# Nanobody variants against the Neisseria meningitidis RNase P protein

The target is the ribonuclease P protein component from Neisseria meningitidis serogroup B.

Target sequence: MDYRFGRQYRLLKTDDFSSVFAFRNRRSRDLLQVSRSNGNGLGHPRIGLVVGKKTAKRANERNYMKRVIRDWFRLNKNRLPPQDFVVRVHRKFDRATAKQARAELAQLMFGNPATGCRKQA

Starting nanobody, numbered sequentially rather than by an antibody scheme: EVQLVESGGGLVQPGGSLTLSCAASGFTIRNYDFAWYRQAPGKKRELVAYIFDGGLTAYMKSVKGRFTISRDNAKNSVYLQMNSLRAEDTAVYYCAAEMVRTDSEYWGQGTLVTVSS

Predicted starting complex, target first:
Amino acid sequence: MDYRFGRQYRLLKTDDFSSVFAFRNRRSRDLLQVSRSNGNGLGHPRIGLVVGKKTAKRANERNYMKRVIRDWFRLNKNRLPPQDFVVRVHRKFDRATAKQARAELAQLMFGNPATGCRKQA
Amino acid sequence: EVQLVESGGGLVQPGGSLTLSCAASGFTIRNYDFAWYRQAPGKKRELVAYIFDGGLTAYMKSVKGRFTISRDNAKNSVYLQMNSLRAEDTAVYYCAAEMVRTDSEYWGQGTLVTVSS
């Protein structure tokens, strides 16, 4: 099996993120949020990552979280549908909570997409 | 009561500009992402611009460079600056608040933008 993670698997431009967000197919857990497109026509999944300074001010903390998510994706991409995914970390995790982050990835990336959008007043 | 109220829509000539505003009440916008969507007659609603709670932005390709989404947490408001308007930008524009930790969102009633010569 090919577990490499080359540029073909990456969403690198904000235009790619906005096209994923346009499907309004988003699910959240305690640490992570995943947005996904419909089929992308590429025969394999792609991933974009969002880890902002509001979530973690230190670059090494942001880089750690990105590495955990990329490693999970690299090992699991052959079982994912050929969709575009944007993974956002909205709450910092570290080595002590990385097991929870991987559990959330599995739930969000393999689970049924959320489809609810409602106006509230 | 939670409300999002859009304003600033209207009739404008091609090449003109408008600023849309979205005023939130009943909650503070600090932990919400916001988006502007638009829907032209007979078309699907489409995302125009997105702004994360931390200020990172993303744009639909056809509006990038012409539109700017911004937020002002102190004024509890979100804005869409629309420049170099084109006929294809004619639509009802909706503001949406998306809760960072859940799958739920709030929507405004929409504001009509008409671009016509």

Every structure and binding outcome here is computed by a prediction model, not measured.

## Round 1: D103G

Under D103G, predicted binding to the target is essentially unaffected. This CDR3 aspartate only grazes target R26, R27, S28 and A114, and glycine makes no lasting contact. The pose shifts, with binder R101 trading its packing against target H90 for a backbone hydrogen bond to S28. The aspartate seems to contribute little here, and the starting sequence remains the working design.

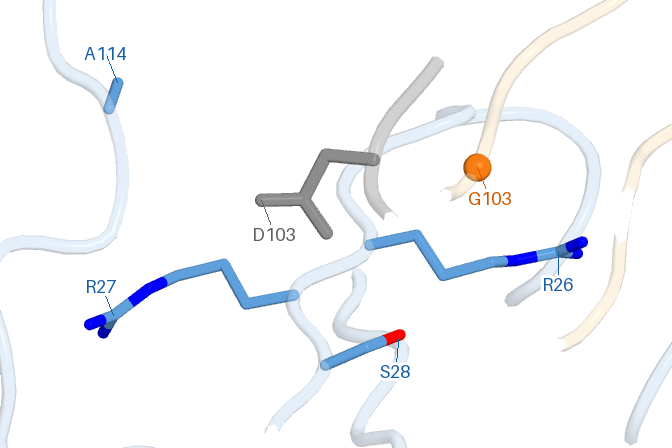
D103G near target R26, R27, S28 and A114, with the old side chain in gray, the new residue in orange and target residues in blue. These views use one predicted model apiece and draw its polar contacts as dashes; a bond that most other predictions lack is treated as absent in the text.

## Round 2: R30D

R30D has no real consequence for modelled complex formation. This CDR1 position hydrogen bonds to target K54 through its backbone, which probably explains why it tolerates a charge reversal. Binder D33 and D103 gain salt bridges to target R26 without any overall benefit, so R30 stays.

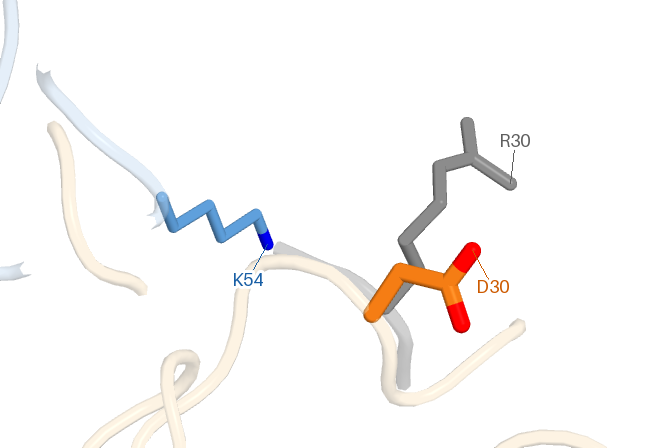
R30D beside target K54.

## Round 3: Y59Q

The computed binding call for Y59Q is no change. Tyrosine and glutamine make the same backbone hydrogen bond from CDR2 to target S18, suggesting that the ring is dispensable. Neighbouring binder M60 settles against target S18 and A22, but the mutation is not carried forward.

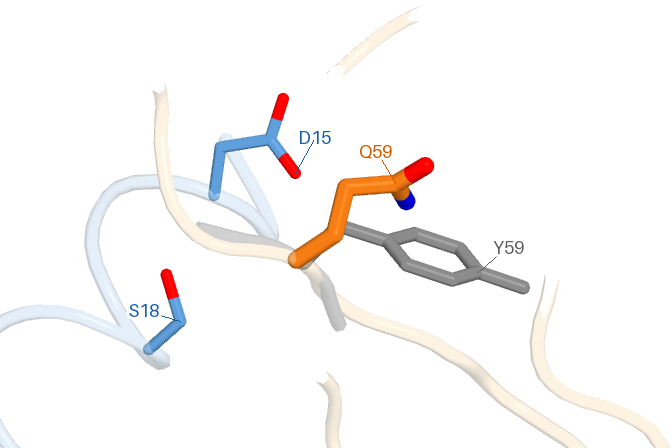
Y59Q with target D15 and S18.

## Round 4: F52M

The expected effect of F52M is that binding gets stronger. Either side chain at this CDR2 position rests against target F21, V50 and R88, while binder V100 loses its packing with target H90, so the contacts don't explain the gain. Methionine is hydrophobic but more flexible than phenylalanine, and may fit the patch more easily in this background. M52 joins the working design.

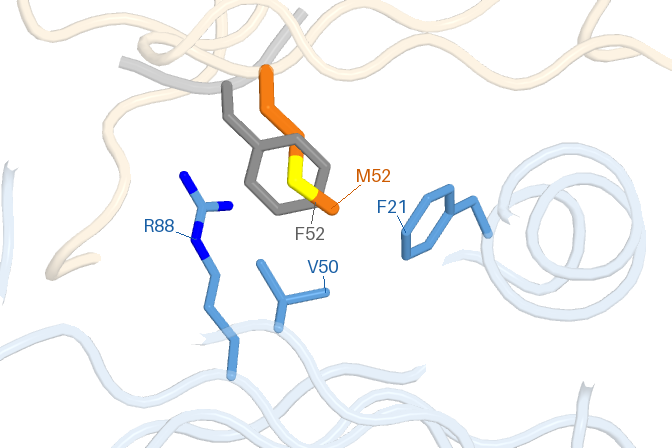
F52M among target F21, V50 and R88.

## Round 5: V100Q

Under V100Q, predicted binding is worse. In CDR3, glutamine keeps valine's backbone hydrogen bond to target Q33 and its packing against R88, and adds a backbone bond to S28 and packing against Q33. Elsewhere, binder D53 stops packing against target K54. That loss, or the cost of partly burying a polar amide, may outweigh the added contacts. Valine stays.

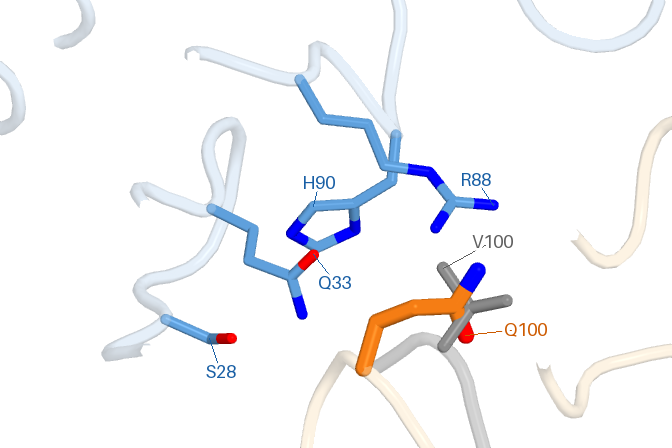
V100Q with target S28, Q33, R88 and H90.

## Round 6: D33M, T57E and R101T

For D33M, T57E and R101T together, the modelled consequence for complex formation is a large loss. Beforehand, D33 in CDR1 forms a salt bridge with target R88, T57 in CDR2 brushes target T14, and R101 in CDR3 lies against target H90. The mutant cannot be placed reliably, so its contacts are unknown. Removing the acid facing target R88 is a plausible cause, but nothing isolates it. All three mutations are dropped.

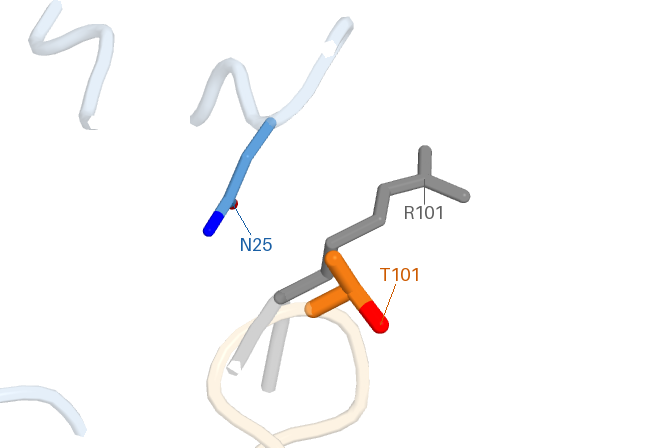
R101T near target N25, with the old binder laid onto the new pose.

## Round 7: M52F, A58L and S104L

The predicted binding call for M52F, A58L and S104L is a large gain. Position 52 returns to phenylalanine and still contacts target F21, V50 and R88. Also in CDR2, leucine replaces alanine against target F17, S18 and F21, where its larger hydrophobic side chain may cover the helix face more fully. In CDR3, S104 has no stable partner, whereas L104 leans on target K119.

Binder M60 also gains packing against target S18 and A22, while binder L47 leaves S18. This round alone cannot divide the credit, and all three mutations enter the working design.

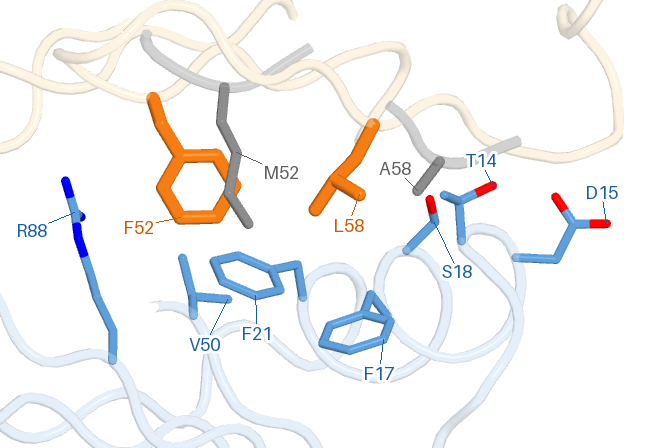
A58L and M52F with target F17, S18, F21, V50 and R88.

## Round 8: R30D

With R30D in this background, binding is expected to get neither stronger nor weaker. The backbone hydrogen bond to target K54 survives and no other contacts change. A nearby lysine is apparently not enough to make an acid useful, and R30 is retained.

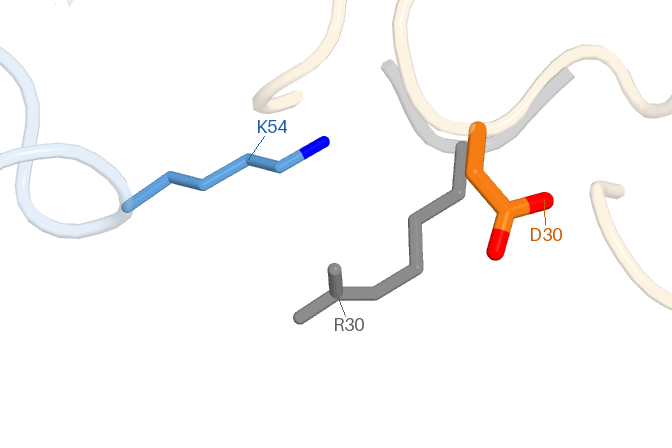
R30D and target K54.

## Round 9: E105Y

Under E105Y, modelled binding is about the same. The CDR3 glutamate forms salt bridges with target R24 and R118, packs against R118 and Q120, and pairs its backbone with those of K119 and A121. Tyrosine preserves that pairing, hydrogen bonds to target R24, R26 and R118, and lies against R24 and R118.

Its hydroxyl and ring may compensate for the missing charge, since both suit arginine. Other contacts are exchanged too: binder L104 reaches target A121, while binder F52 loses target V50. The working design keeps E105.

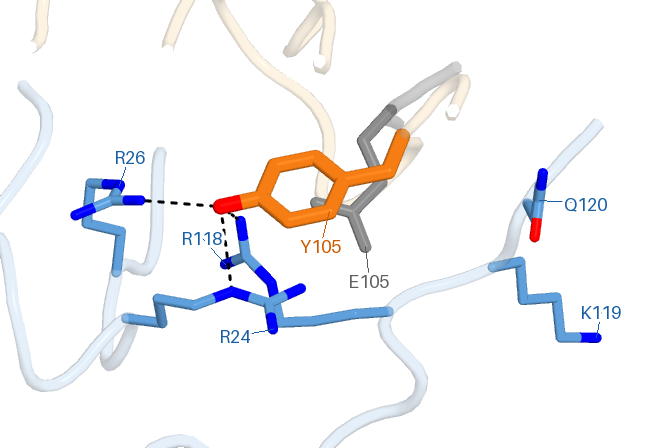
E105Y with target R24, R26, R118, K119 and Q120.

## Round 10: L58A

L58A brings a large loss in predicted complex formation. Leucine sits against target F17, S18 and F21, while alanine only skims K13, T14, F17 and S18. Binder M60 also loses its packing against target S18 and A22, and binder K64 its salt bridge to target D15.

This reversion isolates one of the round 7 mutations and supports a major role for L58, probably in seating this whole stretch of the nanobody on the helix. Leucine stays.

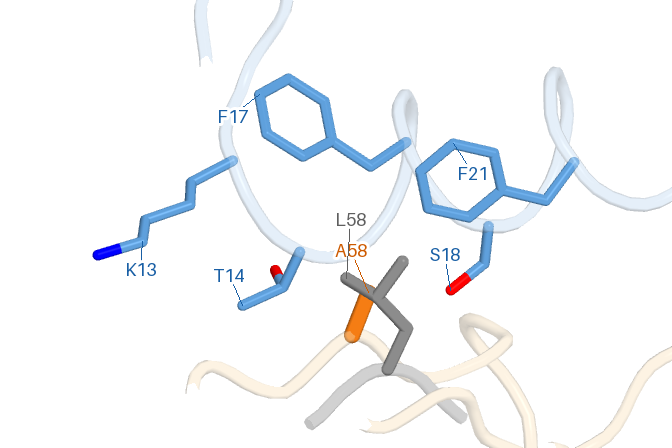
L58A with target K13, T14, F17, S18 and F21.

## Round 11: Y50F, D53W and V100D

The computed binding call for Y50F, D53W and V100D is a large loss. In the working design's CDR2, Y50 contacts target F21 and D53 forms salt bridges with target K54 and R88. Binder V100 packs against target R88 and H90.

The mutant has no trustworthy pose. Replacing a paired acid with bulky tryptophan could be costly, as could putting a charge at a packing position or removing the tyrosine hydroxyl. The effects cannot be separated, and none of the mutations is kept.

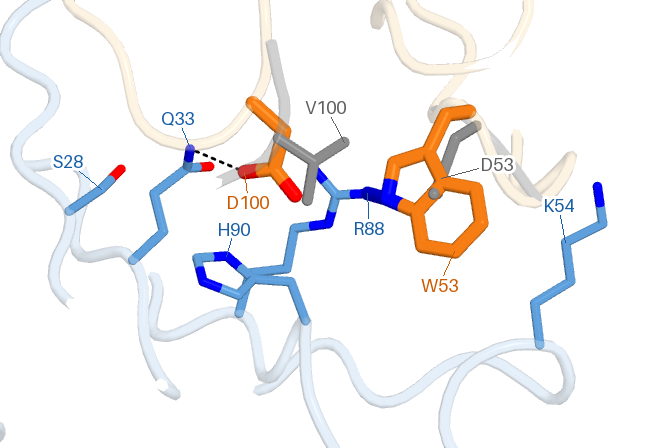
V100D and D53W with target S28, Q33, K54, R88 and H90.

## Round 12: R30E

R30E is predicted to make binding neither stronger nor weaker. Glutamate is longer than aspartate, yet the contact with target K54 is still just the backbone hydrogen bond. Binder D33, M99 and T102 lose polar contacts with target R26, while binder V100 gains a backbone bond to target S28. The working design is unchanged.

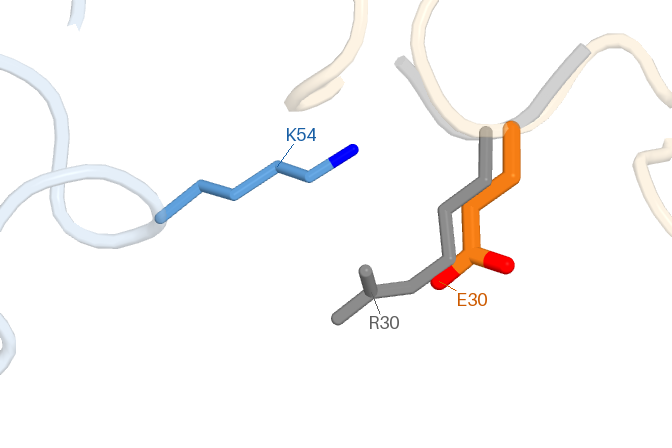
R30E next to target K54.

## Round 13: E98Q

Under E98Q, predicted binding is slightly worse. This CDR3 glutamate forms a salt bridge with target R26, whereas glutamine only brushes R24 and R26. Binder L104 and E105 also lose some of their hold on target R118 and K119. Since the side chains are similar in size, the charge is probably what helps, if modestly. E98 stays.

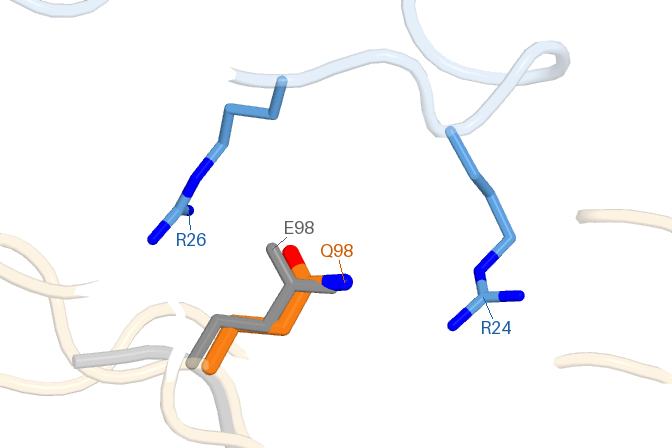
E98Q with target R24 and R26.

## Round 14: E105Q

The modelled consequence of E105Q for complex formation is a loss. Glutamine keeps only the packing against target R118, giving up the salt bridges to R24 and R118 and the backbone pairing with K119 and A121. Binder R45 also ends up near the like-charged target R118.

Charge alone cannot be the explanation, because neutral tyrosine is tolerated here. More likely, the position needs a side chain that engages the arginines and keeps the backbones paired. E105 is retained.

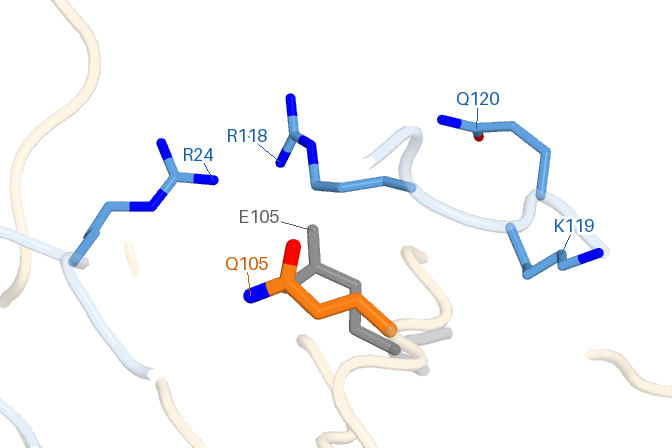
E105Q with target R24, R118, K119 and Q120.

## Round 15: F52V, T102E and D103Y

For F52V, T102E and D103Y, the predicted binding call is a large loss. Before the change, binder F52 covers target F21, V50 and R88, the T102 backbone bonds to target R26, and D103 hydrogen bonds to target S28. No dependable pose emerges afterwards. Valine may be too short for a patch that phenylalanine and methionine both reach, though the CDR3 mutations could equally be responsible. The set is discarded.

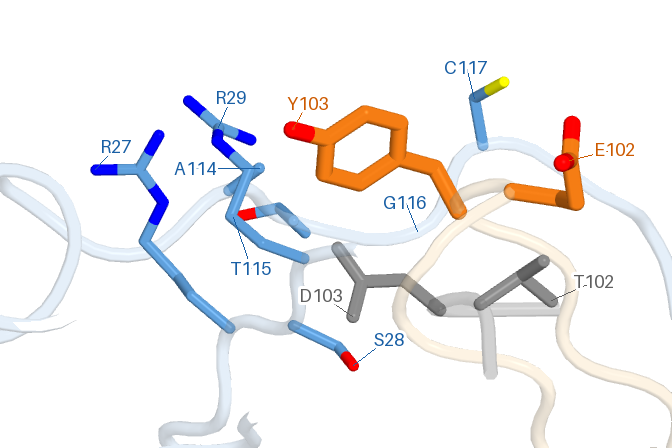
D103Y and T102E with target R27, S28, R29 and A114 through C117.

## Round 16: T102H

The expected effect of T102H is stronger binding. Threonine at this CDR3 position makes a backbone hydrogen bond to target R26, while histidine has no persistent target contact, so direct contacts don't account for the gain.

The loop may instead settle differently. Binder V100 moves its backbone bond from target Q33 to S28 and now packs against Q33, while binder D33 and M99 lose their links to target R26. H102 joins the working design.

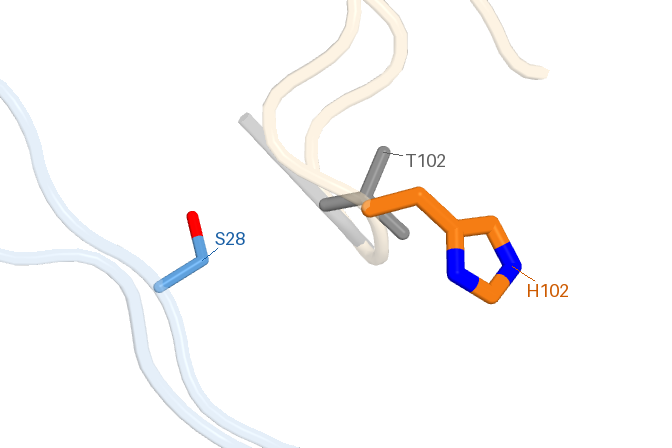
T102H near target S28.

## Round 17: G54T, L58G and D103G

Under G54T, L58G and D103G, predicted binding is far worse. Beforehand, G54 in CDR2 grazes target K54, L58 covers target F17, S18 and F21, and D103 engages target S28, R118 and K119. The mutant's placement is too uncertain to read contacts from. Given round 10, losing leucine is the leading suspect, although this combination cannot prove it. None is carried forward.

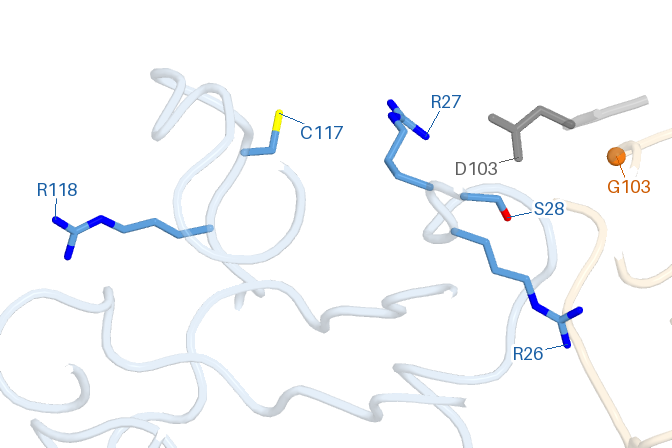
D103G with target R26, R27, S28, C117 and R118.

## Round 18: D103G

D103G alone makes no appreciable difference to modelled complex formation. Aspartate now hydrogen bonds to target S28, packs against R118 and pairs backbones with K119, whereas glycine only skims R118, K119 and Q120.

New backbone hydrogen bonds may compensate, running from binder R101 and H102 to target R118 and from binder E105 to target Q120. This also suggests that D103G by itself does not explain round 17. The working design keeps D103.

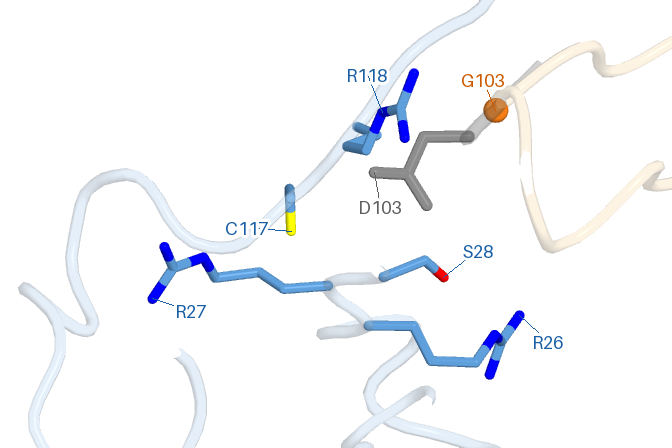
D103G alongside target R26, R27, S28, C117 and R118.

## Round 19: R30D

The computed binding call for R30D is no change. Binder R30 now sits close to the positive charge of target K54. Aspartate removes that like-charge pairing and keeps the backbone hydrogen bond, while binder L104 loses contact with target K119. Any electrostatic relief seems small or offset, and R30 stays.

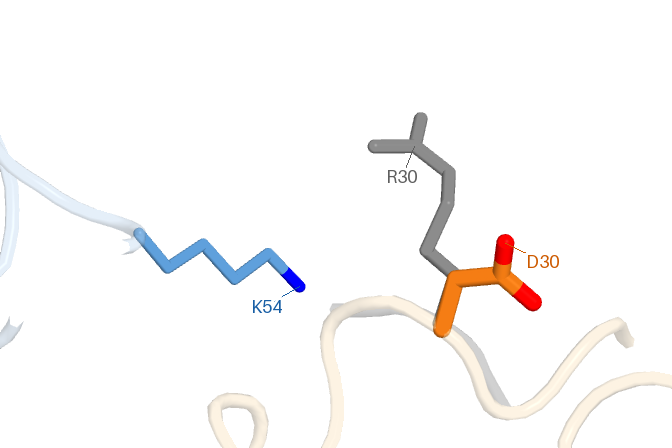
R30D alongside target K54.

## What the predictions favor

The best design overall is the working design from round 16, which differs from the start by A58L, T102H and S104L. Its predicted binding is far better than that of the starting nanobody, and its interface is modelled with confidence.

Final sequence: EVQLVESGGGLVQPGGSLTLSCAASGFTIRNYDFAWYRQAPGKKRELVAYIFDGGLTLYMKSVKGRFTISRDNAKNSVYLQMNSLRAEDTAVYYCAAEMVRHDLEYWGQGTLVTVSS

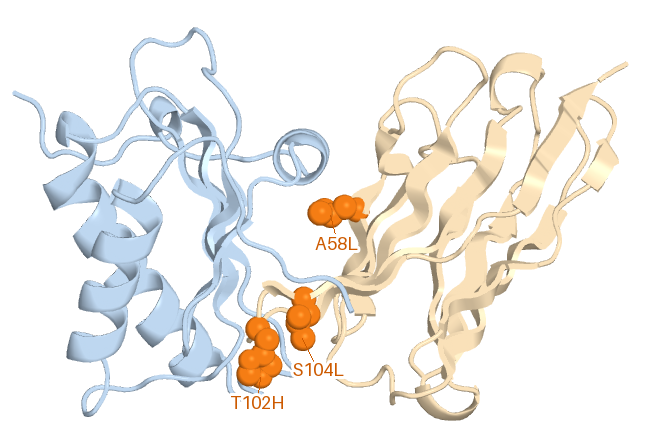
The whole final complex, with the target in pale blue, the binder in pale orange and the side chains changed by A58L, T102H and S104L as orange spheres.

The predictions most clearly favor hydrophobic coverage of the target helix carrying F17, S18 and F21. Leucine at binder position 58 does this far better than alanine, with L47, Y50 and M60 packing on the same helix. Position 52 appears to suit a sizeable hydrophobic residue: the best design has phenylalanine, though methionine does better in the only direct comparison.

Around that patch the target is basic, and the favored design meets it with acids. Binder D33 and D53 pair with target R88, and D53 also with target K54, although neither is tested alone. Binder E98 is slightly preferred over glutamine opposite target R26. Position 105 takes glutamate or tyrosine, both of which engage target R24 and R118 and preserve backbone pairing with the target's C-terminal tail.

Elsewhere in CDR3, the predictions prefer valine to glutamine at 100 and histidine to threonine at 102, the latter probably through an indirect effect. The separate contribution of L104 is unknown. Binder positions 30 and 59, which bond through their backbones, tolerate the substitutions tried, and 103 tolerates glycine.

The changes to avoid are shrinking L58 and putting glutamine at 100 or 105, or to a lesser degree at 98. Combinations that remove the acids facing target R88 or shorten binder F52 to valine also fare badly in the predictions, though the blame there cannot be assigned to a single mutation.